Q: Which surface does this antibody Fv cover on its target, a DUF4325 domain-containing protein from Thermodesulfovibrio?

Target: MKNKIRKILIREIVPYDFAGSRFTGEEVRNIMKEAFDKGESVILDFQGIEGITQSFGDEIVGIFTRIHGVEFVKNNIKLENANEKVKSILNWVIKYSKKIHNLSMENNNAVIIRPDIAFSQKISSSVSSSG

Starting Fv: VH: EVQLVQSGPELKKPGASVKVSCKASGYTFTKYDLNWVRQAPGQGLEWMGWIIISYSYPTYADDFKGRFVFSLDTSVSTAYLQISSLKAEDTAVYYCERVGFGSNWGQGTLVTVSS VL: DIQVTQSPSSLSASVGDRVTITCITSTDVGSNLNWYQQKPGKVPKLLISGDGLLQPGVPSRFSGSGSGTDFTLTISSLQPEDVATYYCLQQMFPPATFGQGTKVEIK

Predicted structure:
Amino acid sequence: MKNKIRKILIREIVPYDFAGSRFTGEEVRNIMKEAFDKGESVILDFQGIEGITQSFGDEIVGIFTRIHGVEFVKNNIKLENANEKVKSILNWVIKYSKKIHNLSMENNNAVIIRPDIAFSQKISSSVSSSG
Amino acid sequence: EVQLVQSGPELKKPGASVKVSCKASGYTFTKYDLNWVRQAPGQGLEWMGWIIISYSYPTYADDFKGRFVFSLDTSVSTAYLQISSLKAEDTAVYYCERVGFGSNWGQGTLVTVSS
Amino acid sequence: DIQVTQSPSSLSASVGDRVTITCITSTDVGSNLNWYQQKPGKVPKLLISGDGLLQPGVPSRFSGSGSGTDFTLTISSLQPEDVATYYCLQQMFPPATFGQGTKVEIK
């Protein structure tokens, strides 16, 4: 059970080329949580997906970042076949959610992270200084 | 078949507490999240916050941080809203709404706070 | 918090008229805006989710459009049963924010 990888083909859950709603994101998140509860990591396969919304991205990476922190996401969620639009939104969502997670830990003088920071290939913290 | 059945109306005095229940049926309770929404008499809808059921993880809108607490009893598929130190301005209908496709709202719970 | 300004606050139109209701957000929310209908004395009902997706049982005369900061609900031909207050909700991230509502009446 430990170190098993659960591959989730997003296209099988989302009937369109665009993953556009929080609601279908919630369905994906439930499958991901089930995998994590079994000690599995997850590969999210975006084959056939042209784009996602921020709310869909929030369900599949943002919520986990807010609850568990960015290191959990980096270690347990991998992407396959995600185009640059999808990666950009996921990076933005993670960065925004990392700020919220850190504020809950610190209680003081929050730094607002701009959502326009681009992300290349990773679902991890990004440079915040470009403002 | 999805149903959200809320507890009945409450009449309270200022300073008291109230606990509104929202019992879910017709779906797997832990697979969907819930919004809590308030509507004061003659007023619009206010998003109070939501709870991610599977994690028991609440998030509150700024105006609802403090006296408002979301909780769960998953053994009976029920969500709760507790309001402490009730004020007259807390008089409203309180709704639970399942997050997801379709329109799945509880029937609302009127909480009246008067001296 | 993201502010949502809904307009008009009320309108009165004849049966068959095209009705438009506008929501403007203080920050780009992409397509993450829902529309709700609340008929007098009833619980609210989700009409349209993000991406303009009509919910089951919603008549095709309802449509949602827009992205970013400017969003519109359109009723292409107003019917007597459409008398209600309409709300938008942005839900890009918590906290979500409702618009103030638009009361729609028949002349």

A: A mostly helical face, including Arg22 to Lys33, Gln54 to His68 and Trp92 to Tyr96. Target residues carry no prefix, while H: and L: mark the binder's heavy and light chains, each numbered sequentially. All structures and binding outcomes here are computed, not measured.

Q: In CDR-H2, H:Tyr57 rests against Ile67. Is H:p.Tyr57Asp predicted to bind more tightly or loosely than the start?

A: Far more loosely. No reliable complex emerges, so any reason is tentative, but aspartate may be too short to cover Ile67.

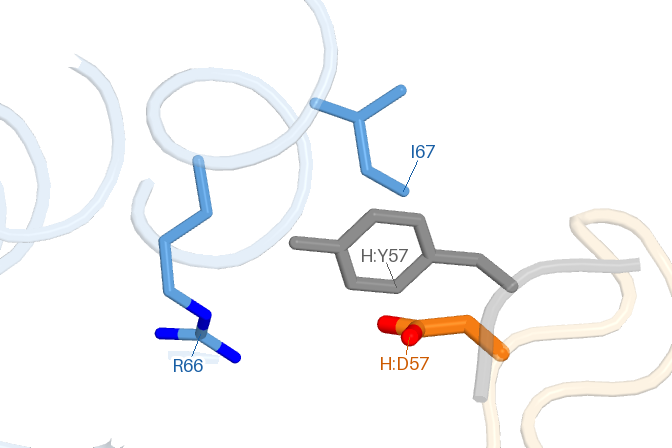
The H:p.Tyr57Asp site beside Arg66 and Ile67, with the old side chain gray, the new one orange and target residues blue. Only one of the repeated predictions is pictured each time, with dashes for its possible hydrogen bonds; the description keeps to bonds found in a majority of the models.

Q: H:Val99 in CDR-H3 touches Phe23. Is H:p.Val99Arg harmful or helpful?

A: Harmful, in the prediction. Arginine forms a salt bridge with Glu59 but lies near Arg22 and Arg29, and H:Trp50 loses contact with Ile63. Bulk and charge repulsion probably outweigh the new pairing.

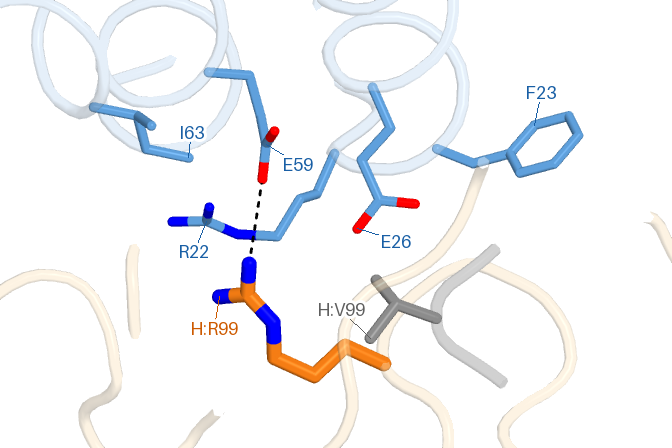
H:p.Val99Arg among Arg22, Phe23, Glu26, Glu59 and Ile63.

Q: L:Asp51 in CDR-L2 lies against Gly20. Is L:p.Asp51Gln a gain or a loss?

A: A large predicted loss, with no dependable binding arrangement. The longer side chain may fit poorly beside this loop, but the contacts do not settle the cause.

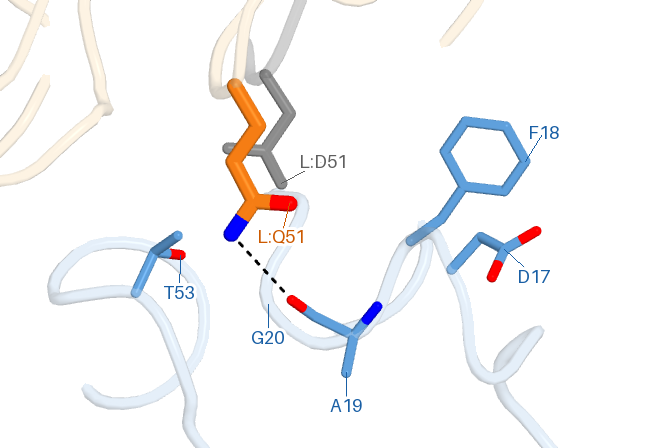
The L:p.Asp51Gln site near Asp17, Phe18, Ala19, Gly20 and Thr53.

Q: H:Tyr32 in CDR-H1 leans on Glu26. What does H:p.Tyr32Lys do to binding?

A: It enhances predicted binding, making this the best design so far. Lysine forms a salt bridge with Glu26, and neighbouring H:Lys31 gains one with Glu34. A positive charge likely suits this acidic spot better than a ring does.

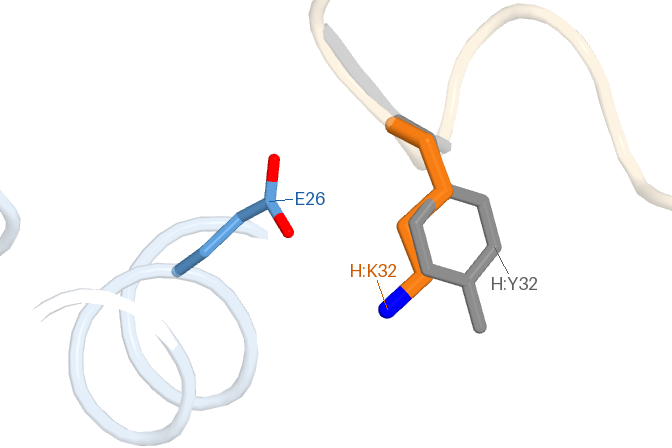
H:p.Tyr32Lys beside Glu26, with the old binder superimposed on the new pose.

Q: With H:Lys32 kept, H:Ser54 in CDR-H2 touches Lys33, and L:Phe93 in CDR-L3 contacts Gln54, Asp58, Trp92, Val93 and Tyr96. Is H:p.Ser54Thr/L:p.Phe93Tyr tighter or looser?

A: Much looser, as modelled. Threonine adds a hydrogen bond to Lys33 and tyrosine keeps the same neighbours, so the contacts do not explain the drop. An extra methyl or hydroxyl may be awkward to accommodate, but neither swap can be singled out.

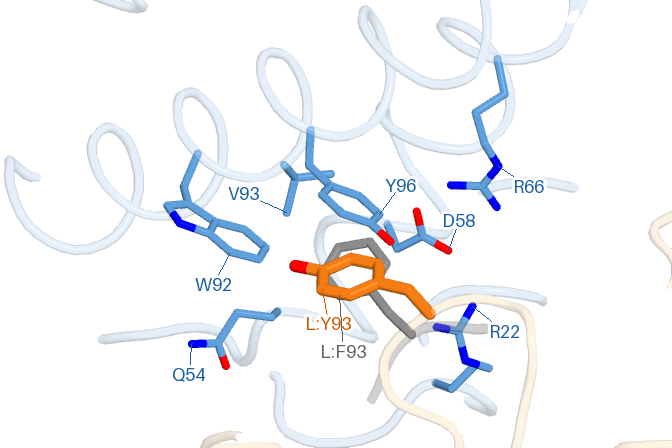
L:p.Phe93Tyr with Gln54, Asp58, Trp92, Val93 and Tyr96.

Q: H:Tyr57 sits on Ile67, and L:Asn32 in CDR-L1 hydrogen-bonds to Ser55. Does H:p.Tyr57Phe/L:p.Asn32Asp harm or help?

A: It is predicted to help, and both swaps join H:Lys32 in the best design so far. Phenylalanine preserves the Ile67 contact, while aspartate nestles against Ser55 and bonds to both its side chain and backbone. A carboxylate is a good hydrogen-bond acceptor, which could explain the gain, though either swap may contribute.

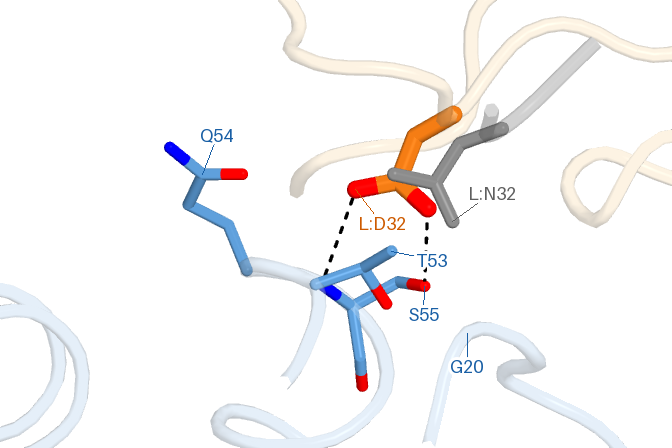
L:p.Asn32Asp near Gly20, Thr53, Gln54 and Ser55.

Q: H:Gly100 in CDR-H3 only grazes Phe23, as L:Gly50 in CDR-L2 does Gly20. Is H:p.Gly100Ile/L:p.Gly50His a gain or a loss against that design?

A: A computed loss. Isoleucine reaches Phe23, histidine touches Gly20 and Ser21 and bonds to the Gly20 backbone, and L:Met92 meets Trp92. However, H:Val99 and L:Leu46 lose Phe23, and L:Phe93 loses Gln54. The added bulk seems to displace existing contacts.

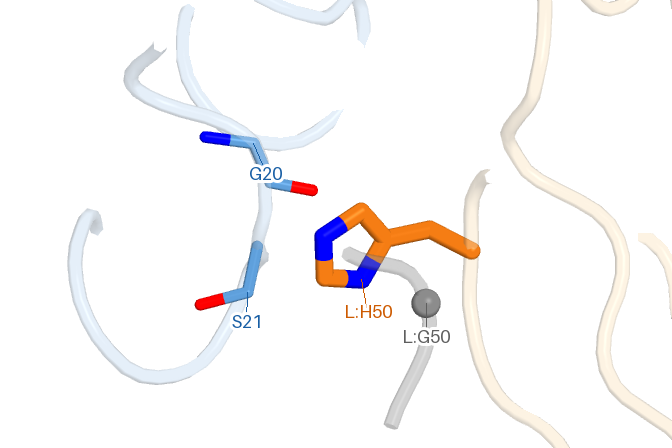
L:p.Gly50His beside Gly20 and Ser21.

Q: H:Phe101 in CDR-H3 lies against Phe23. L:Met92 in CDR-L3 touches Gln54 and bonds to Arg22 through its backbone. What follows from H:p.Phe101Arg/L:p.Met92Leu?

A: Reduced predicted binding. Arginine still touches Phe23, and leucine keeps methionine's contacts while adding Trp92, but L:Leu46 parts from Phe23 and L:Phe93 from Gln54. Putting a charge in place of a ring in this hydrophobic cluster may be costly, although the two swaps cannot be separated.

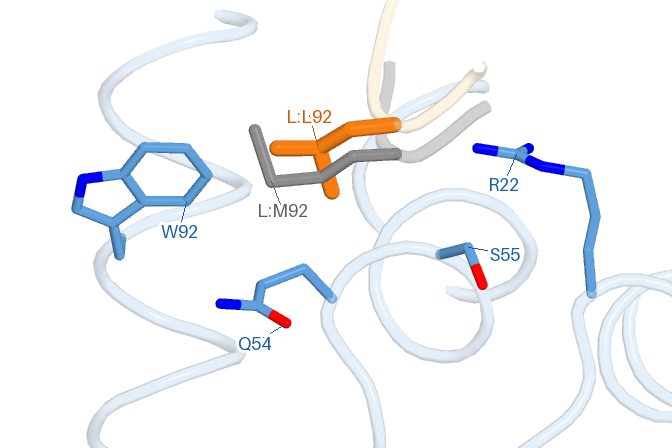
L:p.Met92Leu among Arg22, Gln54, Ser55 and Trp92.

Q: Returning to H:Val99 against Phe23, is H:p.Val99Thr tighter or looser?

A: Neither; predicted affinity roughly matches the best design so far, so valine stays. Threonine trades the Phe23 contact for a hydrogen bond to Glu26. Being about valine's size, it plausibly makes an even exchange where arginine could not.

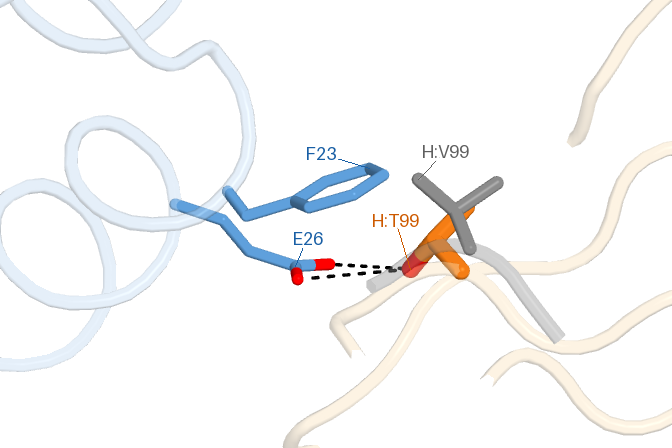
H:p.Val99Thr with Phe23 and Glu26.

Q: H:Phe57 covers Ile67, and L:Phe93 touches Gln54, Asp58, Trp92, Val93 and Tyr96. Is H:p.Phe57Glu/L:p.Phe93Val harmful or helpful?

A: Roughly neutral in the model, and it is not kept. Glutamate still reaches Ile67, hinting that aspartate's trouble was length more than charge. Valine retains Asp58, Trp92 and Tyr96 but gives up Gln54 and Val93. New contacts may compensate: L:Asp32 bonds to the Gln54 backbone, L:Met92 touches Trp92, and the L:Pro94 backbone bonds to Tyr96.

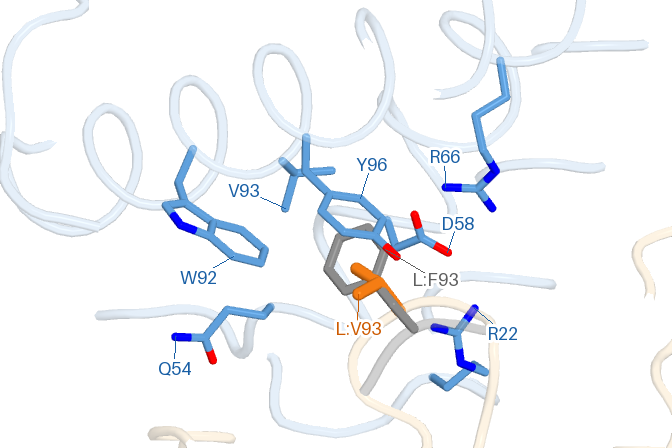
L:p.Phe93Val with Gln54, Asp58, Trp92, Val93 and Tyr96.

Q: L:Pro94 in CDR-L3 just brushes Asp58 and Arg66. Is L:p.Pro94Met a gain or a loss?

A: A predicted loss. The new residue's backbone bonds to Tyr96 and L:Met92 reaches Trp92, but L:Met92 loses its bond to Arg22, and L:Phe93 loses Gln54 and Asp58. Proline's rigidity probably holds these neighbours in position.

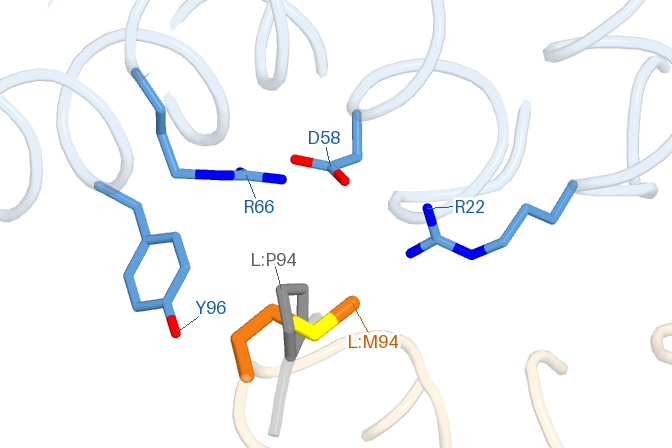
L:p.Pro94Met near Arg22, Asp58, Arg66 and Tyr96.

Q: H:Lys32 pairs with Glu26, while H:Tyr55 in CDR-H2 contacts Lys33, Phe64 and Ile67. How does H:p.Lys32Phe/H:p.Tyr55Trp affect binding?

A: Predicted binding falls sharply, and no trustworthy complex forms. Phenylalanine cannot make the salt bridge, and tryptophan may be too large for its site, but their shares of the damage are unknown.

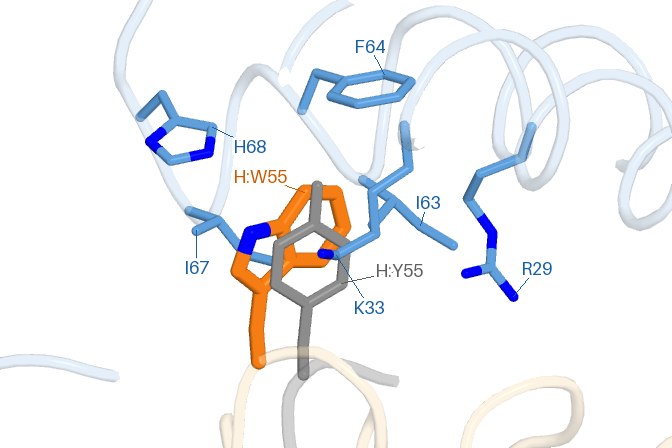
The H:p.Tyr55Trp site near Lys33, Ile63, Phe64, Ile67 and His68.

Q: H:Ser54 touches Lys33, and H:Tyr55 touches Lys33, Phe64 and Ile67. Is H:p.Ser54Leu/H:p.Tyr55Phe tighter or looser?

A: Far looser, by prediction. Leucine contacts Asn30 and Lys33, and phenylalanine keeps tyrosine's partners, yet the bridge from H:Lys31 to Glu34 disappears, as does the L:Phe93 contact with Gln54. Both designs that enlarge H:Ser54 fare poorly, suggesting limited room, but each carries a second swap.

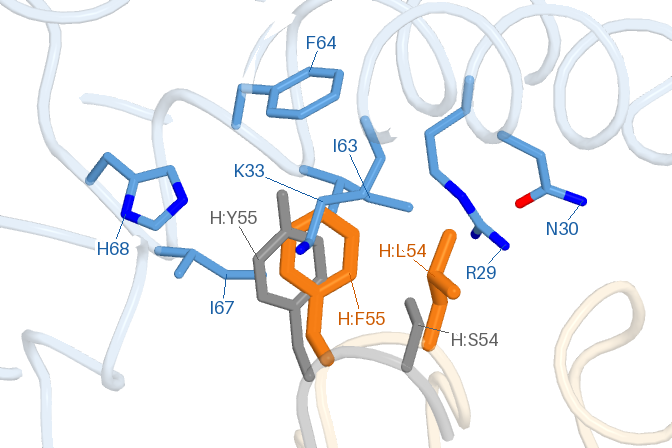
H:p.Ser54Leu/H:p.Tyr55Phe among Asn30, Lys33, Phe64, Ile67 and His68.

Q: H:Asp33 in CDR-H1 forms a salt bridge with Arg29 and bonds to Glu26 through its backbone, close to the negative charges of Glu26 and Glu59. Does H:p.Asp33Glu harm or help?

A: It harms the modelled complex. Glutamate keeps those interactions and now presses on Glu26. L:Met92 gains Trp92, but H:Lys31 loses its bridge to Glu34 and L:Leu46 loses Phe23. The longer acid probably crowds an already negative spot and shifts the fit.

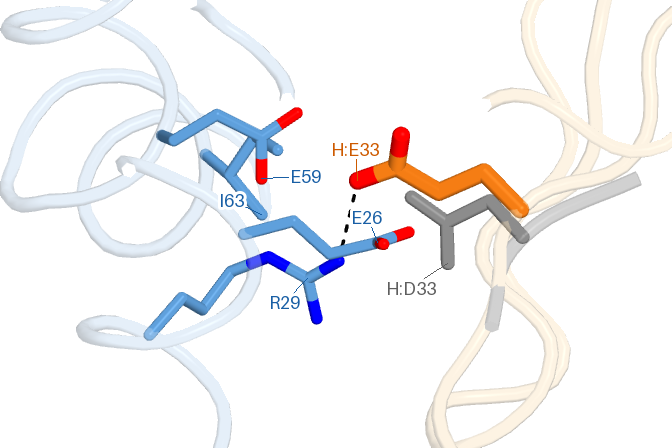
H:p.Asp33Glu among Glu26, Arg29, Glu59 and Ile63.

Q: Which design is best overall?

A: The one carrying H:p.Tyr32Lys/H:p.Tyr57Phe/L:p.Asn32Asp. Its interface is confidently modelled, and it is predicted to bind far better than the start.

Final Fv: VH: EVQLVQSGPELKKPGASVKVSCKASGYTFTKKDLNWVRQAPGQGLEWMGWIIISYSFPTYADDFKGRFVFSLDTSVSTAYLQISSLKAEDTAVYYCERVGFGSNWGQGTLVTVSS VL: DIQVTQSPSSLSASVGDRVTITCITSTDVGSDLNWYQQKPGKVPKLLISGDGLLQPGVPSRFSGSGSGTDFTLTISSLQPEDVATYYCLQQMFPPATFGQGTKVEIK

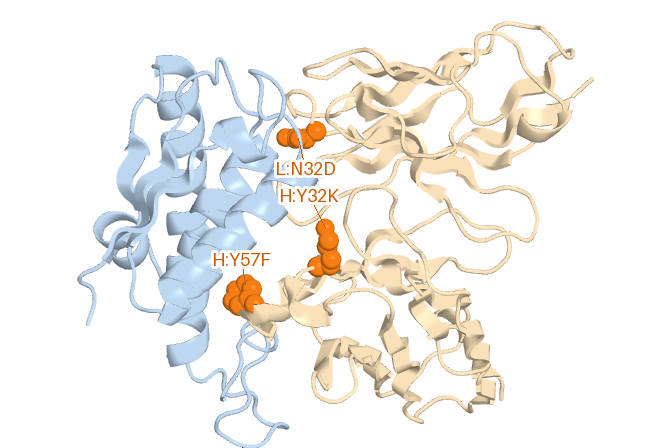
The final complex, with the target pale blue, the binder pale orange and the side chains changed from the start as orange spheres.

Q: What does this target want from a binder?

A: The predictions favor matched charges along CDR-H1: H:Lys31 for Glu34, H:Lys32 for Glu26, and the short H:Asp33 for Arg29. H:Lys32 is the one improvement traced to a single swap. At Ser55 they favor an acceptor such as L:Asp32, though its gain comes together with H:Phe57.

Around Phe23, they favor keeping H:Phe101, L:Leu46, L:Ser49 and a compact valine or threonine at H:99. H:Trp50, H:Ile52, H:Tyr55 and H:Phe57 cover the hydrophobic patch of Ile63, Phe64 and Ile67, with H:57 apparently needing enough reach more than a ring. In CDR-L3, L:Gln91 and L:Met92 hydrogen-bond to Arg22, and L:Phe93 meets Trp92, Val93 and Tyr96, seemingly braced by L:Pro94.

They disfavor arginine at H:99, glutamate at H:33, aspartate at H:57, glutamine at L:51 and methionine at L:94. Paired swaps also suggest caution about enlarging H:Ser54, H:Gly100 or L:Gly50, or replacing H:Tyr55. Above all, a new contact tends not to improve predicted binding when it costs established ones.